The surface that this binder covered was a largely hydrophobic stretch of helices, bordered by loops carrying a proline, a tryptophan and a tyrosine. It belonged to a two-component system regulatory protein from Xanthomonas, of which the sequence here may be a single domain.

The target sequence: MRAVLLGATGRDLDLTQVEFRLLRTLCAAPGRVYSREQLMDHVYVDHRIVTDRTVDSHIKNLRRKLAEVGGEEWVRSVYGVGYRFEYLATEA

The starting design, a minibinder of 94 residues: QSRRARIAILLFILFMLFLELLDELAPEEFRPSEFWRFLRDGDLSEEEIAEFLTKMGPVLERKAGDDPSRRRLVEQYKKLLKELDELIEEERRQ

Predicted starting complex, target first:
Amino acid sequence: MRAVLLGATGRDLDLTQVEFRLLRTLCAAPGRVYSREQLMDHVYVDHRIVTDRTVDSHIKNLRRKLAEVGGEEWVRSVYGVGYRFEYLATEA
Amino acid sequence: QSRRARIAILLFILFMLFLELLDELAPEEFRPSEFWRFLRDGDLSEEEIAEFLTKMGPVLERKAGDDPSRRRLVEQYKKLLKELDELIEEERRQ
């Protein structure tokens, strides 16, 4: 699963490994609000990922890439708390 | 905007939602190593993965029963499948 979906998704959207892991974490539990610390914990679980950029910076880049397929609103900011995933395909 | 990219990301989202539903609805019957191996070793096409996810819809619906929160998750799953099917159909016609 991961190798197939990562290859297709990453190639088509040019996601970095961190961006892909953030997306995977968020969309696996739609509606759940993750703090920045919780998101980084999920990204670092593999221990093969190294990043010196903030979660906010990675989310900004992820949103920009998702906009290429109309998904810029799928990752929602929850002010003062963190981020959540919401798929709104029918609420354009 | 690339239709291929949208198909790939919807497949990813659907698969993540499917795994969450399996964990929620069938924790005793779910064997992640067998399912993970099936997808990894099968080298399935995007269409084949979409067909599998479509066939699992009725199974997930039966297991959700009357729980409103579980039924809402299954409805999200079915809505995303419909959008994916429409995109795949459009890709074929071009």

No affinity was ever measured here, so every structure and every outcome is a computed prediction.

The binder met the target mainly through its first and fourth helices. A script chose the replacements, making each set on the best binder so far, which I will call the working design.

## Design 1: F12Y and L80V

Binder Phe12, in helix 1, lay against target Phe20, Leu23, Arg24 and Cys27, while Leu80, in helix 4, touched target Tyr87. With F12Y and L80V, the binder was predicted to bind more weakly, and the starting design stayed. No reliable complex emerged. Burying a tyrosine hydroxyl among greasy side chains may have been costly, though the valine could also have contributed.

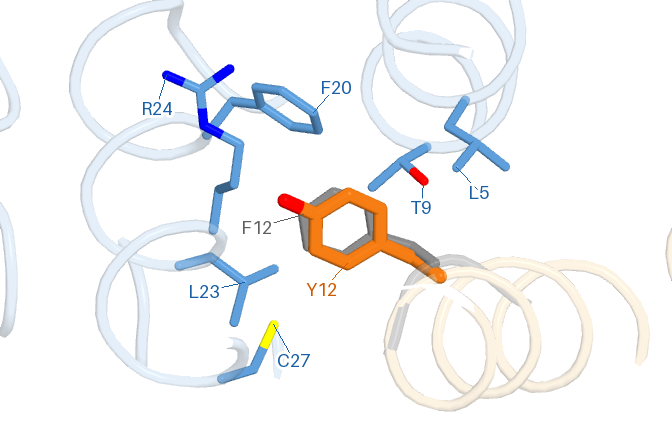
F12Y is overlaid on the earlier pose near target Phe20, Leu23 and Arg24, with the old side chain gray, the new one orange and target residues blue. The close-ups each come from a single predicted structure, whose polar contacts are dashed; the description keeps to bonds found in a majority of the models.

## Design 2: L17M, S33R, R72F and L80A

Leu17 in helix 1 rested on target Pro30, and Leu80 on target Tyr87. Binder Ser33 in helix 2 and Arg72 in helix 4 had no lasting contact. Predicted binding became much tighter, and this became the working design.

Met17 and Ala80 kept their predecessors' partners, and Arg33 stayed off the target. Phe72, however, now covered target Pro30 and Gly31. Aromatic rings stack well against proline, so this is an attractive explanation, although four simultaneous replacements cannot establish it.

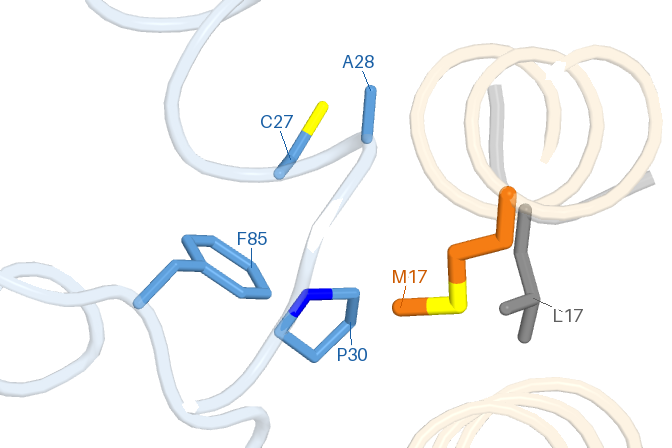
L17M is shown beside target Cys27, Ala28, Pro30 and Phe85.

## Design 3: L39M and Q76R

Leu39 in helix 2 had no regular partner at this point. Gln76 in helix 4 lay against target Pro30, Glu86 and Tyr87, and hydrogen-bonded to the backbone of that tyrosine. The pair was predicted to bind much more weakly and was dropped. The binder could not be placed with confidence, perhaps because the longer, charged arginine could not reproduce glutamine's close fit.

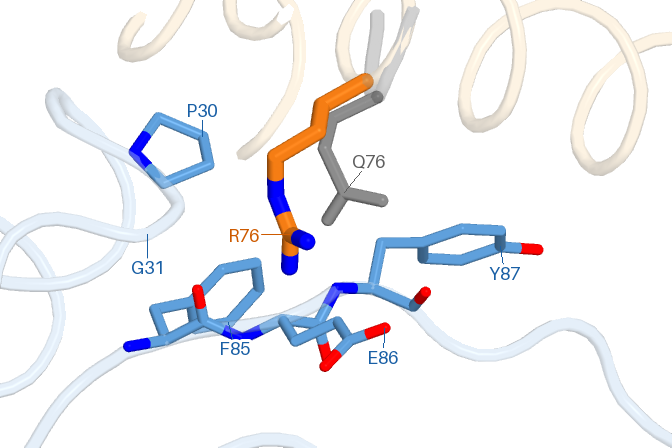
Q76R is overlaid on the earlier pose near target Pro30, Glu86 and Tyr87.

## Design 4: R6F and F72V

Arg6, early in helix 1, leaned on target Trp74 and hydrogen-bonded to target Thr90 and the backbones of target Val69 and Leu88. Binder Phe72 covered target Pro30 and Gly31. Replacing both gave far weaker predicted binding, with no dependable arrangement of the two proteins. A phenylalanine side chain cannot make those hydrogen bonds, and valine offers no ring, so either loss might have been responsible.

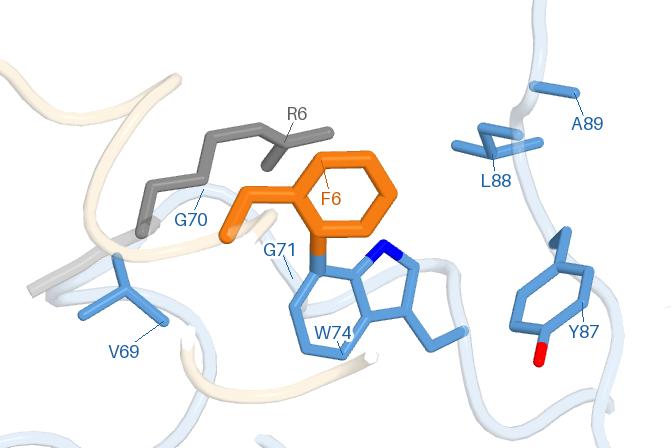
R6F is shown with target Val69, Trp74 and Leu88.

## Design 5: R6I and I9G

Here binder Arg6, with its hydrogen bonds, was replaced along with Ile9, which sat one helical turn away against target Val69 and Trp74. This design was expected to bind much more weakly, and it found no convincing position on the target. Glycine removes a hydrophobic side chain and tends to loosen a helix, which probably compounded the loss of the arginine's polar tip.

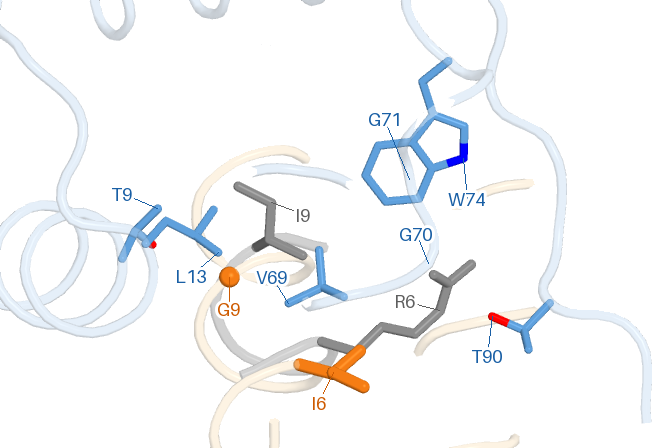
R6I and I9G are overlaid on the earlier pose near target Val69, Trp74 and Thr90.

## Design 6: A8G, G42S and A80R

Ala8 in helix 1 grazed target Thr9, Gly42 lay in a binder loop without a partner, and Ala80 sat against target Tyr87. The prediction was for much weaker binding, so design 2 remained the working design. There were no trustworthy contacts to inspect. Arginine may have crowded the tyrosine, or glycine may have destabilized helix 1.

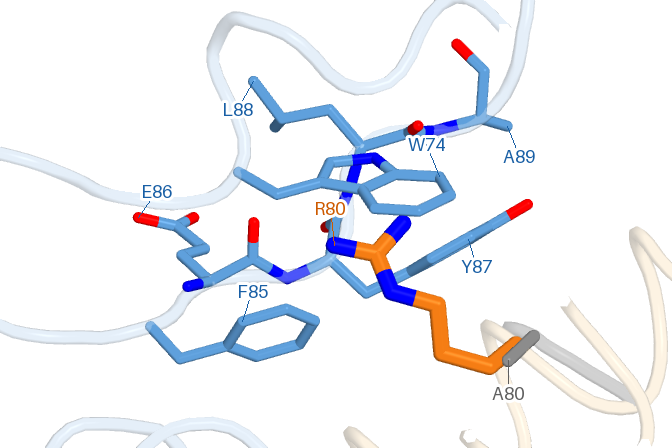
A80R is overlaid on the earlier pose near target Glu86, Tyr87 and Leu88.

## Design 7: R6K, D41R and E83D

Binder Arg6 still bridged target Val69, Trp74, Leu88 and Thr90. Glu83 in helix 4 hydrogen-bonded to target Tyr87 and Thr90 and touched target Ala89, while Asp41 in helix 2 had no steady partner. The new binder was predicted to bind more tightly, and all three replacements were carried forward.

Lys6 lay along target Val69 and kept the bond to Thr90, Asp83 retained its hold on target Tyr87, and Arg41 stayed clear. Binder Ile9 also picked up target Leu13. Both interface replacements preserved charge, but hydrogen bonds were lost, so the contacts do not readily explain the gain.

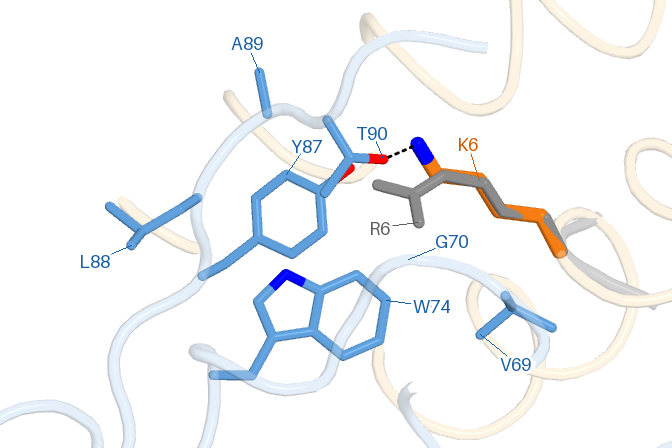
R6K is shown with target Val69, Trp74 and Thr90.

## Design 8: E20K, R31V and L73V

Glu20 in helix 1 touched target Ala28, Leu73 in helix 4 touched target Pro30, and binder Arg31 sat in a loop without regular contact. Predicted binding was essentially unchanged, and the replacements were not kept. Lys20 and Val73 met the same partners as before, suggesting that this edge accepted a reversed charge and a smaller hydrophobic group.

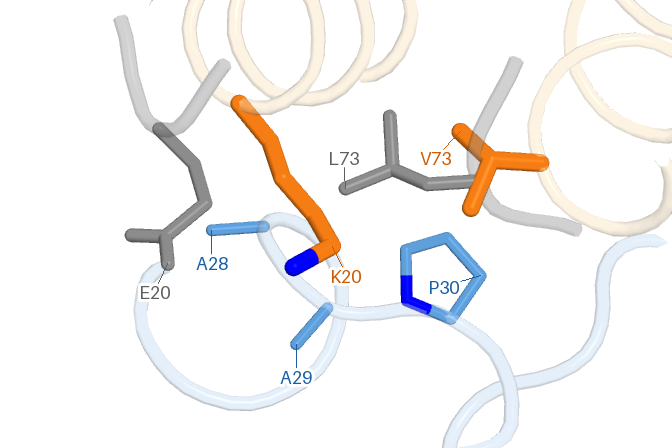
E20K and L73V are shown beside target Ala28, Ala29 and Pro30.

## Design 9: K6L, E28Q, R40I and F72S

Binder Lys6 engaged target Val69 and Thr90, and Phe72 covered target Pro30 and Gly31. Arg40 in helix 2 lay near the like-charged target Arg2, while Glu28, in a binder loop, had no partner. Together, the replacements made computed binding much weaker.

The binder shifted. Leu6 touched target Val69 and Trp74 but made no hydrogen bond, Ser72 only brushed target Pro30, and binder Gln76 lost its packing against target Tyr87. Any relief of repulsion at position 40 was apparently outweighed.

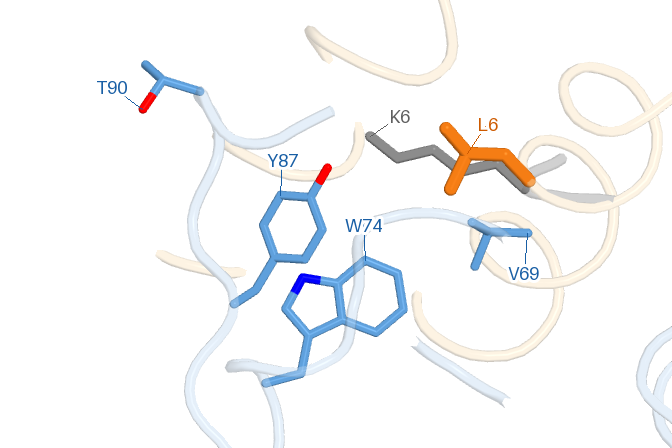
K6L is shown with target Val69, Trp74 and Thr90.

## Design 10: L10F and F30I

Leu10 in helix 1 nestled against target Tyr87, whereas Phe30, in a binder loop, made no consistent contact. The result was predicted to bind far more weakly, and its placement was uncertain. Phenylalanine may have been too bulky beside the tyrosine, or the loop replacement may have disturbed the binder's own fold.

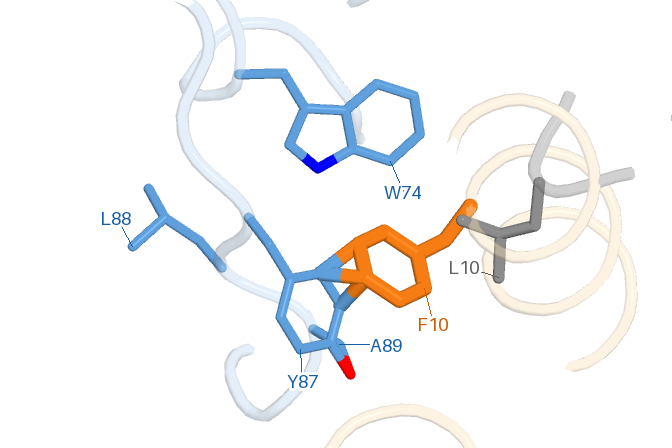
L10F is shown near target Trp74 and Tyr87.

## Design 11: R40L and F72W

This design replaced binder Arg40, near target Arg2, and Phe72, over target Pro30 and Gly31. It was predicted to bind more weakly, leaving design 7 in place. Leu40 skimmed target Arg2, and Trp72 kept both partners while reaching target Glu86. Binder Gln76, however, lost its packing against target Glu86 and Tyr87, so the larger ring may have gained ground at its neighbour's expense.

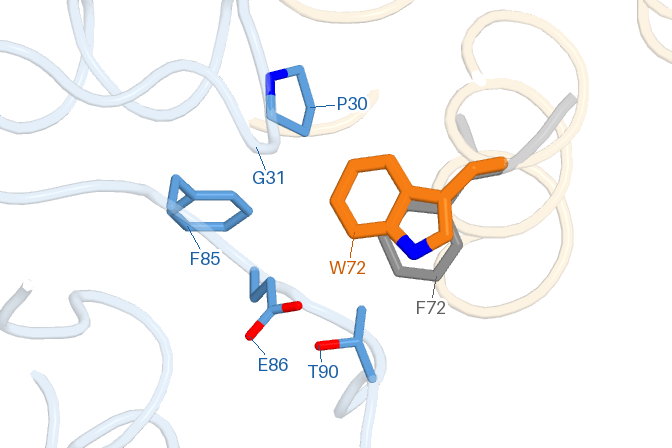
F72W is shown near target Pro30, Gly31 and Glu86, with the old binder overlaid on the new pose.

## Design 12: M16Q and E20S

On successive turns of helix 1, Met16 touched target Arg24 and Cys27, and Glu20 touched target Ala28. Modelled binding grew tighter, and this became the working design.

Gln16 kept both contacts and added target Ala28, while Ser20 hydrogen-bonded to that alanine's backbone. Elsewhere, binder Ser2 bonded to the backbone of target Glu68, and Ile9 traded target Leu13 for Leu23. A short hydroxyl side chain plausibly suited the exposed backbone at the end of the target's helix, though neither replacement was tested alone.

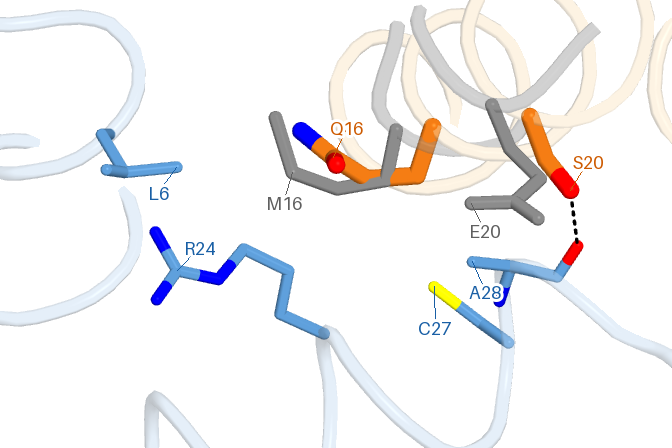
M16Q and E20S are shown beside target Arg24, Cys27 and Ala28.

## Design 13: L10I and Q76A

Binder Leu10 and Gln76 both pressed on target Tyr87, with the glutamine also bonding to its backbone and touching target Pro30 and Glu86. Weaker binding was predicted, and the pair was set aside. Ile10 only grazed target Trp74 and Tyr87, Ala76 reached just target Pro30, and binder Lys6 lost its bond to target Thr90. A looser grip around the tyrosine seems the likely cause.

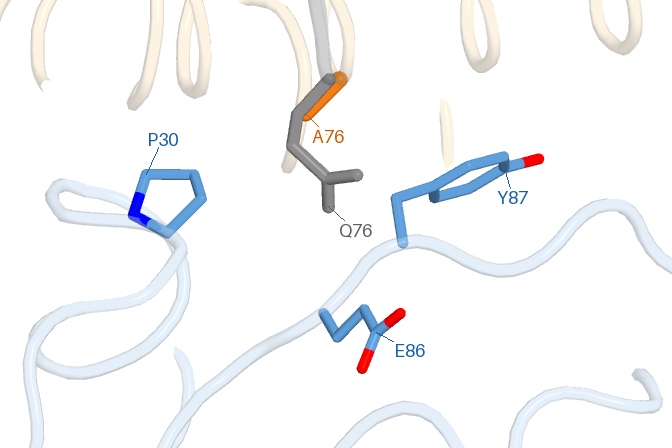
Q76A is shown with target Pro30, Glu86 and Tyr87.

## Design 14: R40V, L44Q and D83S

Binder Arg40 now brushed target Met1, Leu44 sat in a binder loop without a partner, and Asp83 touched and hydrogen-bonded to target Tyr87. This design was predicted to bind about as tightly as the working design, which stayed. Ser83 preserved both interactions, and Val40 remained marginal. A hydrogen bond at position 83 may therefore have mattered more than a negative charge.

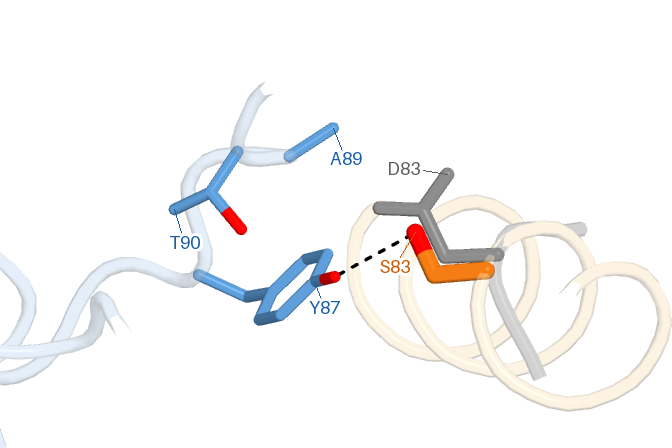
D83S is shown near target Tyr87, Ala89 and Thr90.

## Design 15: Q16E, L39Y and R40K

Binder Gln16 lay across target Arg24, Cys27 and Ala28. In helix 2, Leu39 had no stable contact and Arg40 skimmed target Met1. Expected binding hardly moved, and nothing was carried forward. Glu16 kept target Arg24 and Cys27, and Tyr39 reached target Leu5, but binder Ile9 and Phe12 lost target Thr9 and Leu6, respectively. Gains and losses may have cancelled.

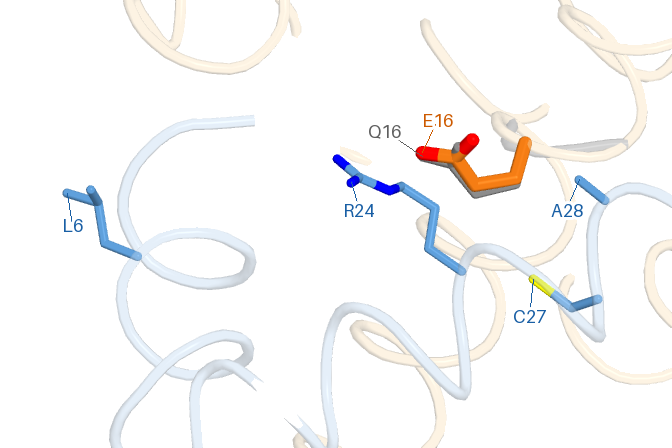
Q16E is shown beside target Arg24, Cys27 and Ala28.

## Design 16: I9P and L73N

Binder Ile9 was tucked among target Thr9, Leu23 and Trp74, and Leu73 rested on target Pro30. With these two replaced, predicted binding was much weaker and no credible complex formed. Proline probably distorted helix 1, since it lacks the backbone hydrogen that a helix uses, while asparagine put a polar group at a hydrophobic contact.

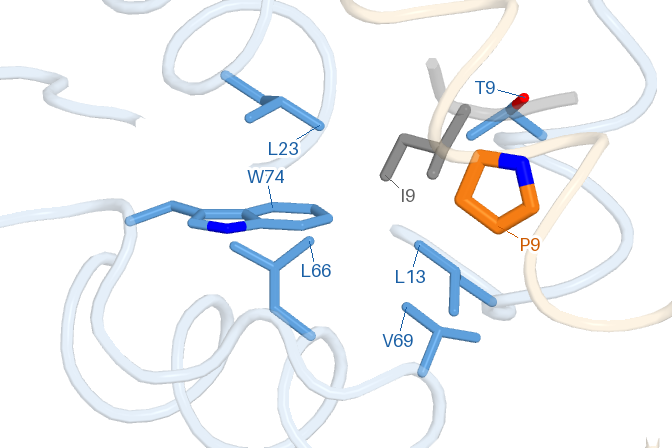
I9P is shown among target Thr9, Leu23 and Trp74.

## Design 17: K6M, F12V, Q16W and D83W

All four binder residues were at the interface. Lys6 met target Val69 and Thr90; Phe12 met target Leu6, Phe20, Leu23 and Arg24; Gln16 met target Arg24, Cys27 and Ala28; and Asp83 met target Tyr87. The design was predicted to bind much more weakly, and could not be positioned reliably. Lost hydrogen bonds, an underfilled hydrophobic patch and two bulky tryptophans were all possible causes.

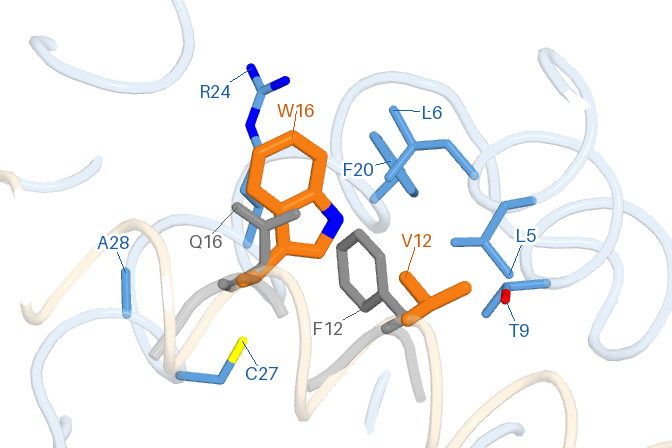
Q16W and F12V are overlaid on the earlier pose near target Phe20, Arg24 and Cys27.

## Design 18: F12I and F72Y

Binder Phe12 occupied that same patch around target Phe20, while Phe72 covered target Pro30, Gly31 and Glu86. Predicted binding came out about the same, so the working design stood.

The binder shifted, with Ile12 touching only target Phe20, Tyr72 keeping target Pro30 and Gly31, and binder Met17 leaving that proline. The contacts do not explain why these losses cost so little.

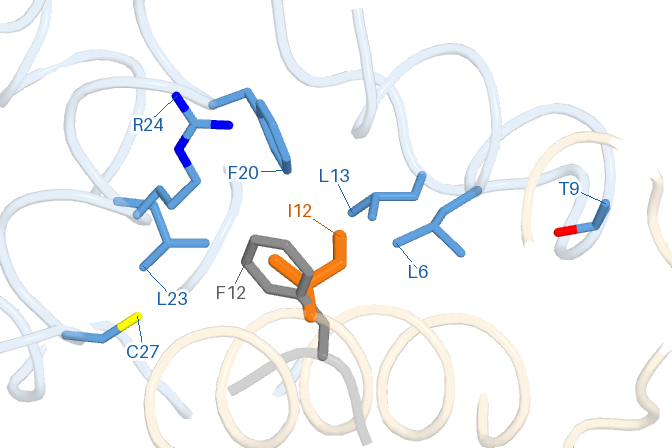
F12I is shown with target Leu6, Phe20, Leu23 and Arg24.

## What the predictions favored

The best binder was design 12, predicted to bind much more tightly than the start. It carried L17M, S33R, R72F and L80A, then R6K, D41R and E83D, and finally M16Q and E20S.

Its sequence: QSRRAKIAILLFILFQMFLSLLDELAPEEFRPREFWRFLRRGDLSEEEIAEFLTKMGPVLERKAGDDPSRRFLVEQYKKALKDLDELIEEERRQ

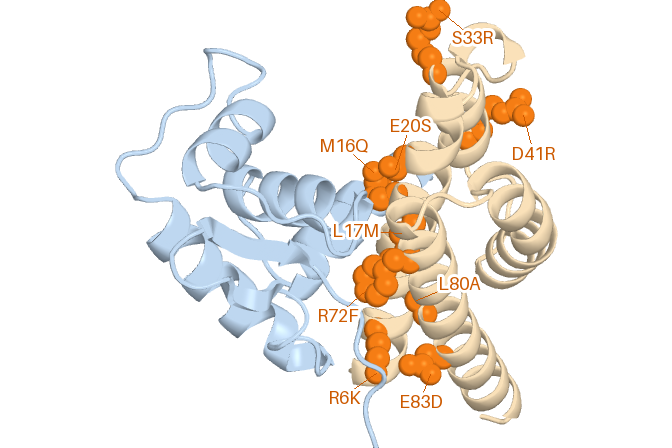
The whole final complex is shown with the target pale blue, the binder pale orange and side chains that differ from the start as orange spheres.

So what did this target want? Because replacements always came in groups, the answers are inferences. Along binder helix 1, the predictions favored a hydrophobic middle: Ile9 and Ile13 against target Trp74, Leu10 against target Tyr87, and Phe12 by target Phe20, where isoleucine was also tolerated. Polar residues flanked it, with Lys6 bonding to target Thr90, and Gln16 and Ser20 meeting target Ala28.

On helix 4, they favored phenylalanine or tyrosine at position 72 over target Pro30, which binder Met17 and Leu73 also touched. Around target Tyr87, they favored glutamine at binder position 76, a small residue at 80, and a short hydrogen-bonding side chain at 83.

The things to avoid, by these predictions, were a hydrophobic replacement at binder position 6, glycine or proline within helix 1, a small residue or tryptophan at 72, the loss of Gln76, and extra bulk around target Tyr87.